# Side-chain swaps in a minibinder for a DUF4325 protein

The target is a DUF4325 domain-containing protein from Lachnospiraceae.

Target sequence: MVYIMVFNITGERAVLDSDGDIIFDKIVKAFEKNEDVTLDFKGVNTILSIFMNSAIGHLYSKYTSDYLSKHLIIKNMSKEDLLTLKRVNERAKQFYSQQSDMSEFLREDVFNEQKNN

Starting minibinder: SEEERRELLRTLRRLFRRYSRRLRALARDGGAARAEFLMTFFLLKDIGAEILAVLYNGDGLEFFRRFRRQ

In silico complex, binder last:
């Protein structure tokens, strides 16, 4: 279990995408070692969508919703901010599904650009 | 402090400008996925709300959140 005190990275205001990137990297490194992660927002008074997207939404480029729900735990975030996080995650899922589209592009149809023409 | 407030405003304005440019690029290129455009728009709204909160020395963020709830 990796326990991350978000305040130690952002201070009172989690508002920067660069701080989100730091947290993203820490989460990925923990998951690569098969460890669960807890993000603790104690003392963080303002949390913006730009931060949430960089720290958490970005994880949908590498992990499924099912994996994240089991292995990423959020503590001490207000109900209002949890609702915002839900919207961020829904948007991120849509975004990365469109970019990745891996099952569609890895099918033979995608590779038919190797024309015998 | 007032210097910290000015530094925060500078940072938020820089972020607002970056995301505004991204939004314009997505609109201009015509090929942007709808989800990417909407994600950028919502992030830009949140940055704007925080700028207003800092500028007006109050619960401007809460006031702006009520305004944008529709």
């Amino acid at each position: 279990m990796v326990y991350i005190m978000v305040f130690n990275i952002t201070g009172e205001r989690a508002v920067l995408d660069s701080d989100g990137d730091i947290i993203f990297d820490k989460i990925v490194k923990a998951f690569e070692k098969n460890e669960d992660v807890t993000l603790d927002f104690k003392g963080v008074n303002t949390i913006l969508s730009i931060f949430m997207n960089s720290a958490i939404g970005h994880l949908y480029s590498k992990y499924t919703s099912d994996y994240l729900s089991k292995h990423l735990i959020i503590k001490n975030m207000s109900k209002e901010d949890l609702l915002t996080l839900k919207r961020v995650n829904e948007r991120a899922k849509q975004f990365y599904s469109q970019q990745s589209d891996m099952s569609e592009f890895l099918r033979e149809d995608v590779f038919n650009e190797q024309k015998n023409n | 402090s007032e210097e910290e407030r000015r530094e925060l405003l500078r940072t938020l304005r820089r972020l607002f400008r970056r995301y505004s440019r991204r939004l314009r690029a997505l609109a201009r290129d015509g090929g942007a996925a709808r989800a990417e455009f909407l994600m950028t728009f919502f992030l830009l709204k949140d940055i704007g709300a925080e700028i207003l909160a800092v500028l007006y020395n109050g619960d401007g963020l809460e006031f702006f959140r009520r305004f944008r709830r529709q």

All structures and binding outcomes here are computed predictions, and none comes from an experiment.

Trial 1. The swap p.Met39Phe, in the binder's second helix, scores level with the starting design. The start cannot be placed on the target with confidence, whereas Phe39 is modelled against target Asn53 and Arg91. These contacts bring no clear advantage, so the start remains the current lead.

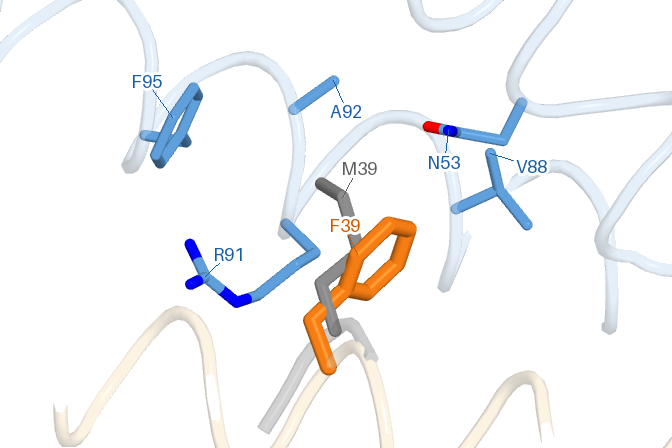
The swap p.Met39Phe near target Asn53, Arg91 and Phe95, with the old side chain in gray, the new one in orange and target residues in blue. Each close-up shows one of several predicted models, with close polar atoms joined by dashes; the text follows the consensus of the predictions, so the two can differ.

Trial 2. The pair p.Leu8Ala + p.Glu36Asp underperforms the current lead in silico. It shortens a hydrophobic side chain in the first helix and an acidic one in the second. Neither design docks reliably, so contacts cannot explain the decline.

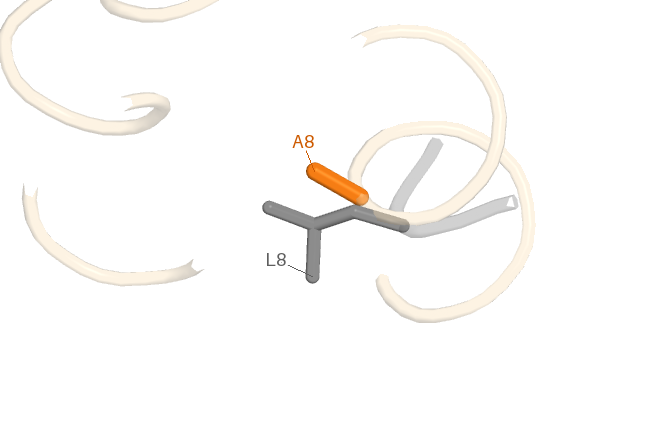
The swap p.Leu8Ala, with the old binder laid onto the new pose and no target residue near enough to draw.

Trial 3. Combining p.Leu8Glu + p.Glu50Asp gives a design inferior by the score. The first helix gains a charge and an acid in the second is shortened, but placement stays uncertain and neither swap can be singled out.

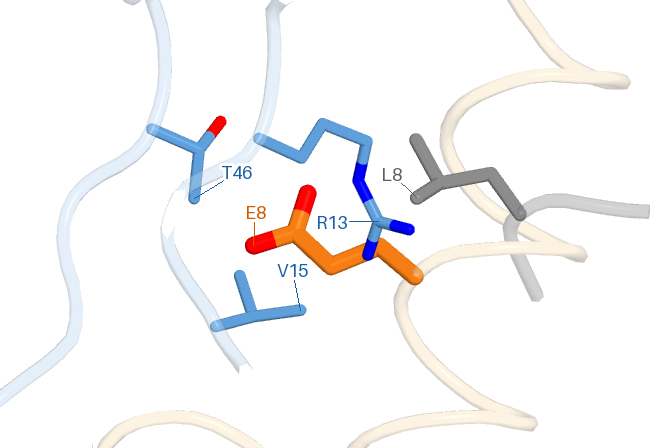
The swap p.Leu8Glu with target Arg13, Val15 and Thr46.

Trial 4. With p.Leu15His + p.Phe42Ser, the binder scores far above the current lead and takes its place. A confident complex now emerges. On the first helix, His15 hydrogen-bonds to the backbone of target Val15 and rests against target Leu16 and Ile50. On the second, Ser42 touches and hydrogen-bonds to target Arg91. The former hydrophobic side chains could make no such bonds, so the polar groups may help fix the binder's orientation, although the credit cannot be divided between them.

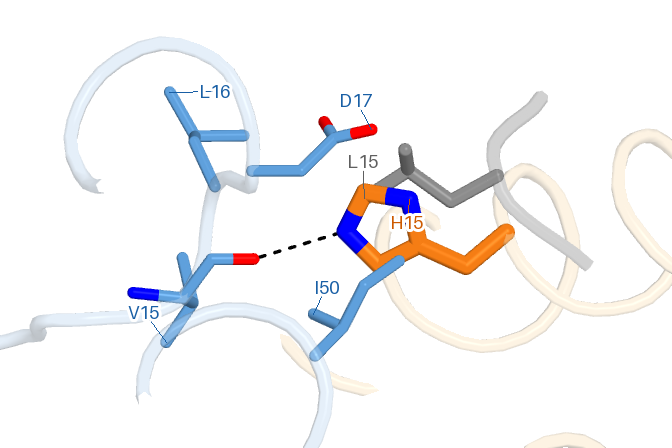
The swap p.Leu15His with target Val15, Leu16, Asp17 and Ile50.

Trial 5. The swap p.Leu8Phe is far inferior to the current lead by the score. Leu8, in the first helix, nestles against target Thr46 and Leu48, and with Phe8 the docking becomes unreliable. This loop surface probably accommodates a branched aliphatic group better than a larger, rigid ring.

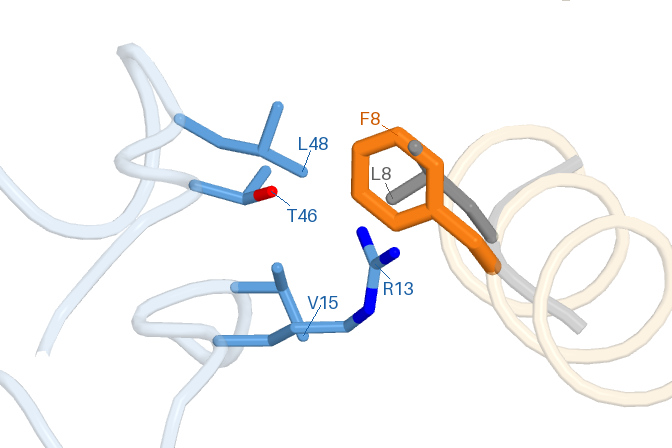
The swap p.Leu8Phe laid onto the earlier design's pose, with target Arg13, Val15, Thr46 and Leu48.

Trial 6. Together, p.Glu4Asp + p.Ile47Val leave the score essentially unchanged. Near the binder's N-terminus, Asp4 keeps the salt bridge to target Arg13 and no longer sits close to the like charge of target Glu12. In the second helix, Ile47 only grazes target Ile50 and Val47 only grazes target Ser49, while binder Leu43 loses touch with Ile50. Small gains and losses may cancel, and the pair is not kept.

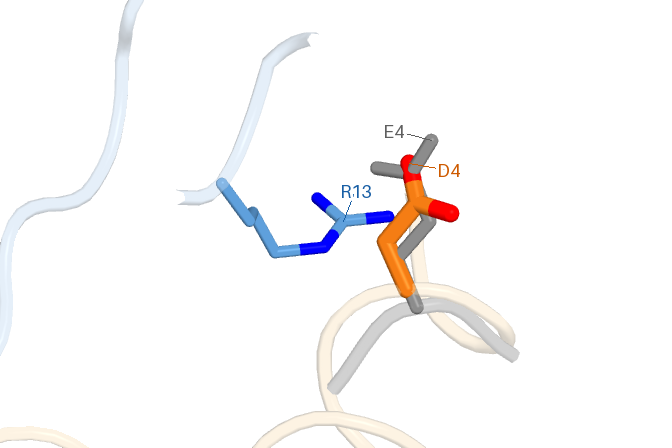
The swap p.Glu4Asp with target Arg13.

Trial 7. The variant p.Arg68Val performs on a par with the current lead in silico. Neither side chain, at the end of the second helix, holds a lasting contact with the target. Binder Arg69 comes near the like charge of target Arg87 without evident cost, and Arg68 stays.

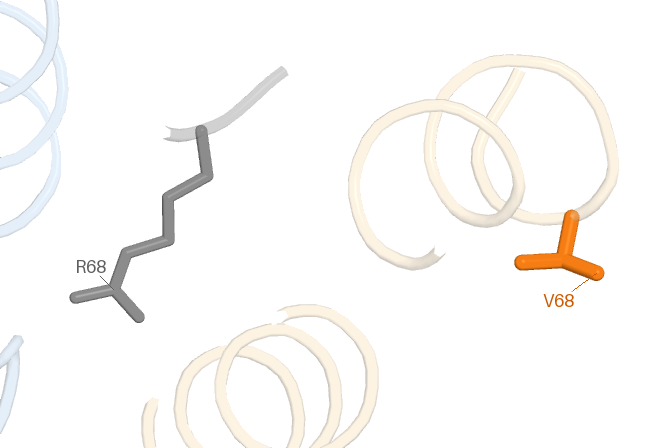
The swap p.Arg68Val, with the old binder laid onto the new pose and no target residue within drawing range.

Trial 8. Introducing p.Arg18Leu makes the binder score far below the current lead. Arg18, on the first helix, forms a salt bridge with target Asp17. Leucine cannot pair with that acid, and confidence in the whole placement is lost, suggesting that the bridge is an anchor.

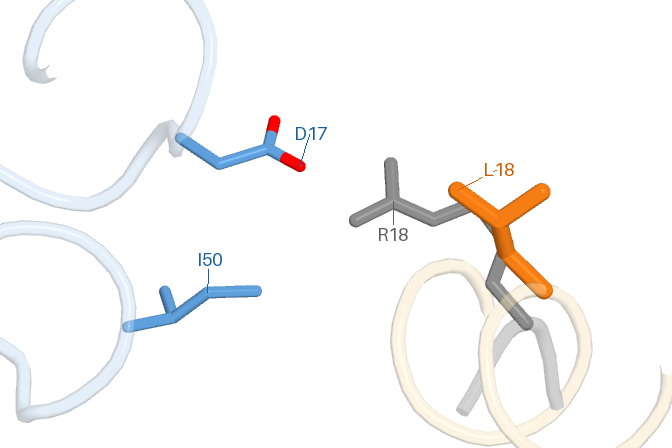
The swap p.Arg18Leu with target Asp17 and Ile50.

Trial 9. The swap p.Glu50Tyr underperforms by a wide margin in silico. From the second helix, Glu50 lies against target Leu48 and hydrogen-bonds to both the backbone and side chain of target Ser49. The tyrosine variant has no dependable placement. A carboxylate can accept several hydrogen bonds at once, an arrangement that a bulky phenol probably cannot reproduce here.

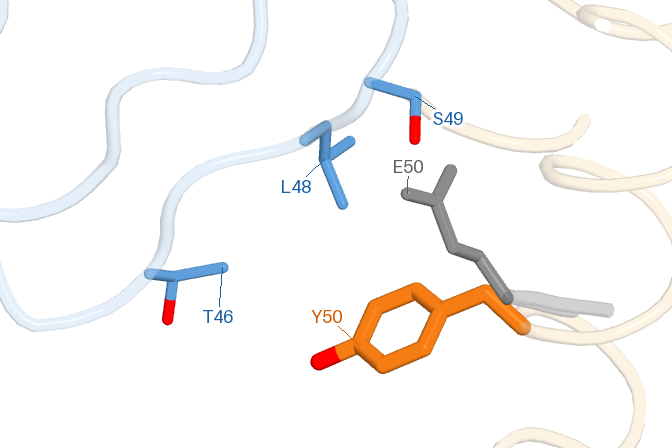
The swap p.Glu50Tyr laid onto the earlier design's pose, with target Thr46, Leu48 and Ser49.

Trial 10. The design carrying p.Leu43Ile outperforms the current lead in silico and replaces it. This second-helix side chain shifts its contact from target Ile50 to target Asn53. Since size and hydrophobicity hardly change, the gain may reflect shape, with isoleucine branching closer to the backbone.

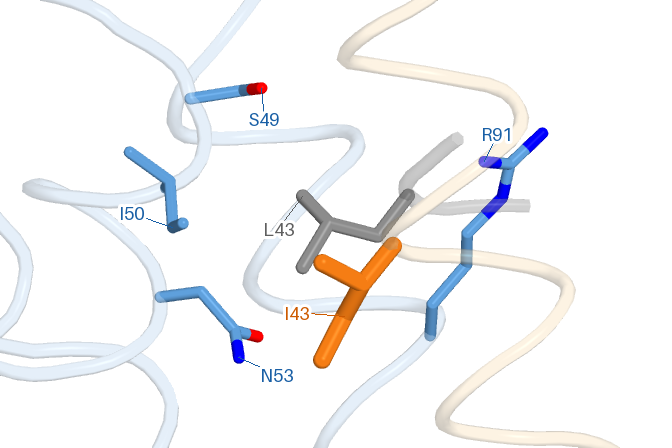
The swap p.Leu43Ile with target Ser49, Ile50, Asn53 and Arg91.

Trial 11. By the score, p.Arg18Met is far inferior to the current lead. The salt bridge to target Asp17 disappears, and Met18 finds no stable partner. Along the same helix, Thr11 loses its contact with target Val15, and His15 loses both its backbone hydrogen bond and its contact with target Leu16. A new contact between binder Ile43 and target Arg91 does not compensate. Methionine is long and flexible like arginine, so this result and trial 8 both point to the missing positive charge.

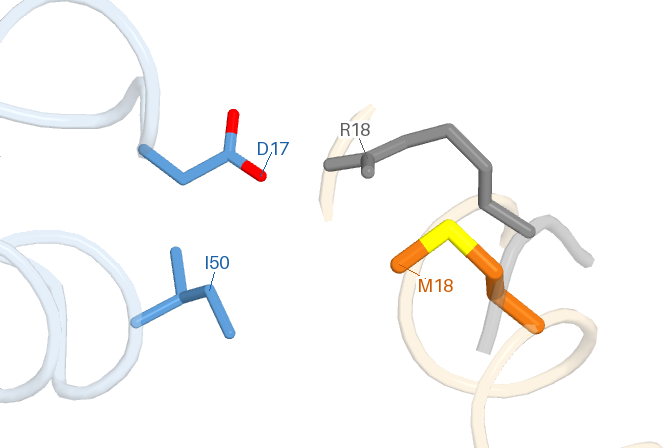
The swap p.Arg18Met with target Asp17 and Ile50.

Trial 12. The pair p.Asp46Glu + p.Arg69Tyr scores below the current lead. Asp46, in the second helix, forms salt bridges with target Arg87 and Arg91; Glu46 keeps both and also touches target Ser49. Position 69, in the binder's tail, has no persistent target contact with either residue. The longer acid might fit less comfortably, but the contacts do not explain the decline, and either swap could be responsible.

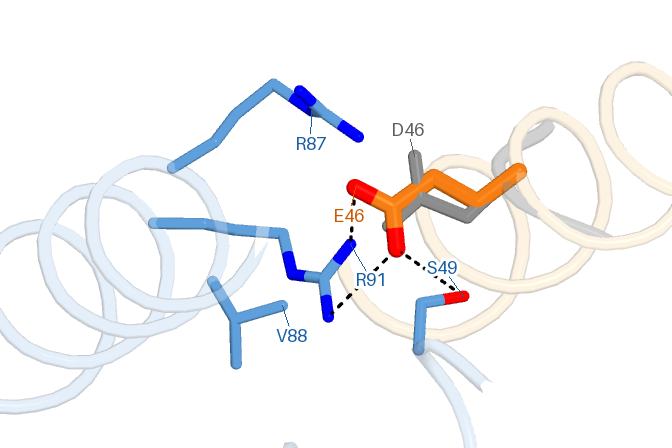
The swap p.Asp46Glu with target Ser49, Arg87 and Arg91.

Trial 13. The swap p.Arg69Gln roughly ties the current lead by the score and is not carried forward. Neither residue steadily engages the target, so this tail charge appears dispensable.

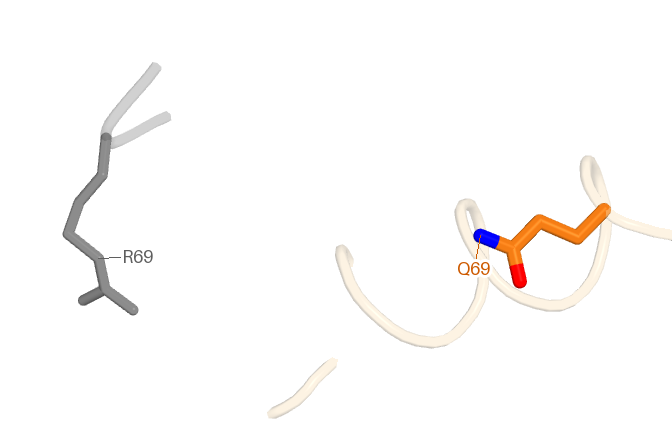
The swap p.Arg69Gln, with the old binder laid onto the new pose and no target residue close enough to show.

Trial 14. In silico, p.His15Asn underperforms the current lead. Asn15 preserves the hydrogen bond to the backbone of target Val15 and the contact with target Ile50, but no longer reaches target Leu16. Elsewhere, binder Leu8 loses target Leu48, while binder Glu36 meets target Phe95. The hydrogen bond alone thus seems insufficient, and histidine's ring may supply useful packing surface.

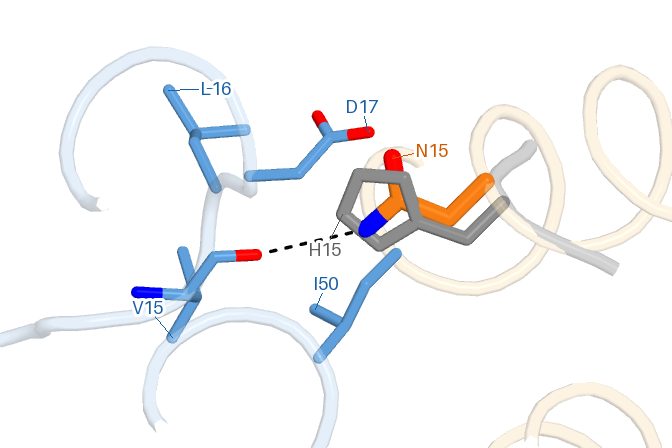
The swap p.His15Asn with target Val15, Leu16, Asp17 and Ile50.

Trial 15. The variant p.Asp46Pro is inferior to the current lead by the score. Proline trades the salt bridges with target Arg87 and Arg91 for a touch on target Ser49. Binder Ser42 also loses its hydrogen bond to Arg91, and binder Ala35 leaves target Phe95, although binder Glu4 now leans on target Arg13. Both the lost charge and proline's tendency to distort a helix may contribute.

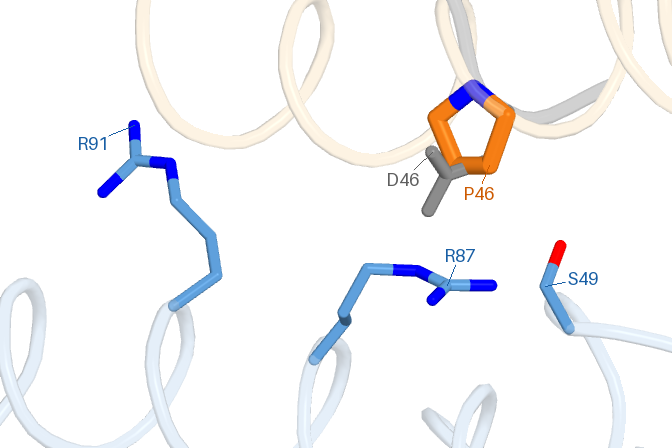
The swap p.Asp46Pro with target Ser49, Arg87 and Arg91.

Trial 16. With p.Arg65Ala + p.Arg68Ala, the design scores about even with the current lead. Both positions lie late in the second helix and make no sustained target contact before or after, consistent with their tolerance of much smaller side chains. The arginines are retained.

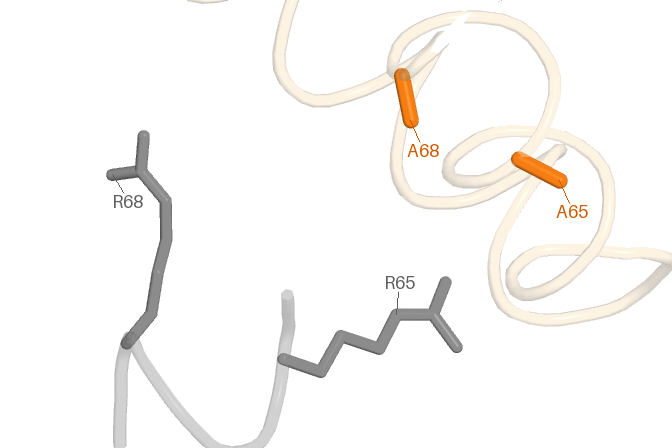
The pair p.Arg65Ala + p.Arg68Ala, with the old binder laid onto the new pose and no target residue near enough to appear.

Trial 17. Tried again, p.Met39Phe scores above the current lead and is adopted. Met39 touches target Phe95, whereas Phe39 lies against both Phe95 and target Arg91. An aromatic ring suits another ring and the flat guanidinium group of arginine. The same swap made little difference in trial 1, which suggests that it helps only once other contacts hold the binder in place.

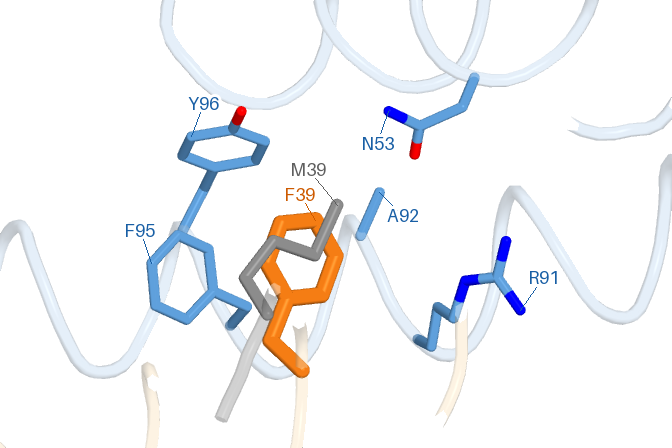
The swap p.Met39Phe with target Asn53, Arg91, Ala92, Phe95 and Tyr96.

The best design overall carries p.Leu15His + p.Met39Phe + p.Phe42Ser + p.Leu43Ile. It far outperforms the start in silico, and its interface is predicted with confidence.

Final minibinder: SEEERRELLRTLRRHFRRYSRRLRALARDGGAARAEFLFTFSILKDIGAEILAVLYNGDGLEFFRRFRRQ

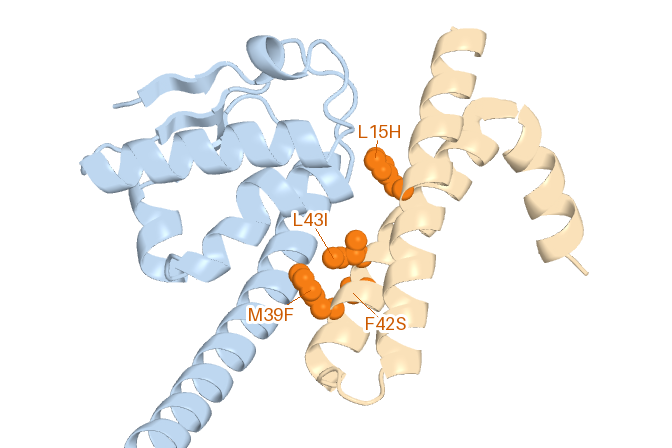
The whole final complex, with the target in pale blue, the binder in pale orange and side chains that differ from the start as orange spheres.

On the binder's first helix, the predictions favor a positive charge at position 18, supplied by arginine opposite target Asp17. They prefer histidine to asparagine at 15, where it bonds to the backbone of target Val15 and touches target Ile50. Leucine suits position 8, against target Thr46 and Leu48. Binder Glu7, Thr11, Leu12 and Tyr19 add modelled contacts with target Arg13, Val15, Leu48 and Ile50, respectively, though their importance is untested.

On the second helix, the predictions favor surrounding target Arg91 with an aromatic ring at 39 that also reaches target Phe95, a small hydrogen-bonding serine at 42, and an aspartate at 46 that also pairs with target Arg87. Glutamate at 50 supplies the hydrogen bonds to target Ser49. Isoleucine is preferred to leucine at 43, although it keeps no steady target contact in the final model.

The predictions argue against uncharged hydrophobic residues at binder position 18, phenylalanine at 8, tyrosine at 50 and proline at 46. Positions 65, 68 and 69 offer little to gain in these trials, so the design effort is better spent where charge, hydrogen bonding and shape meet the target directly.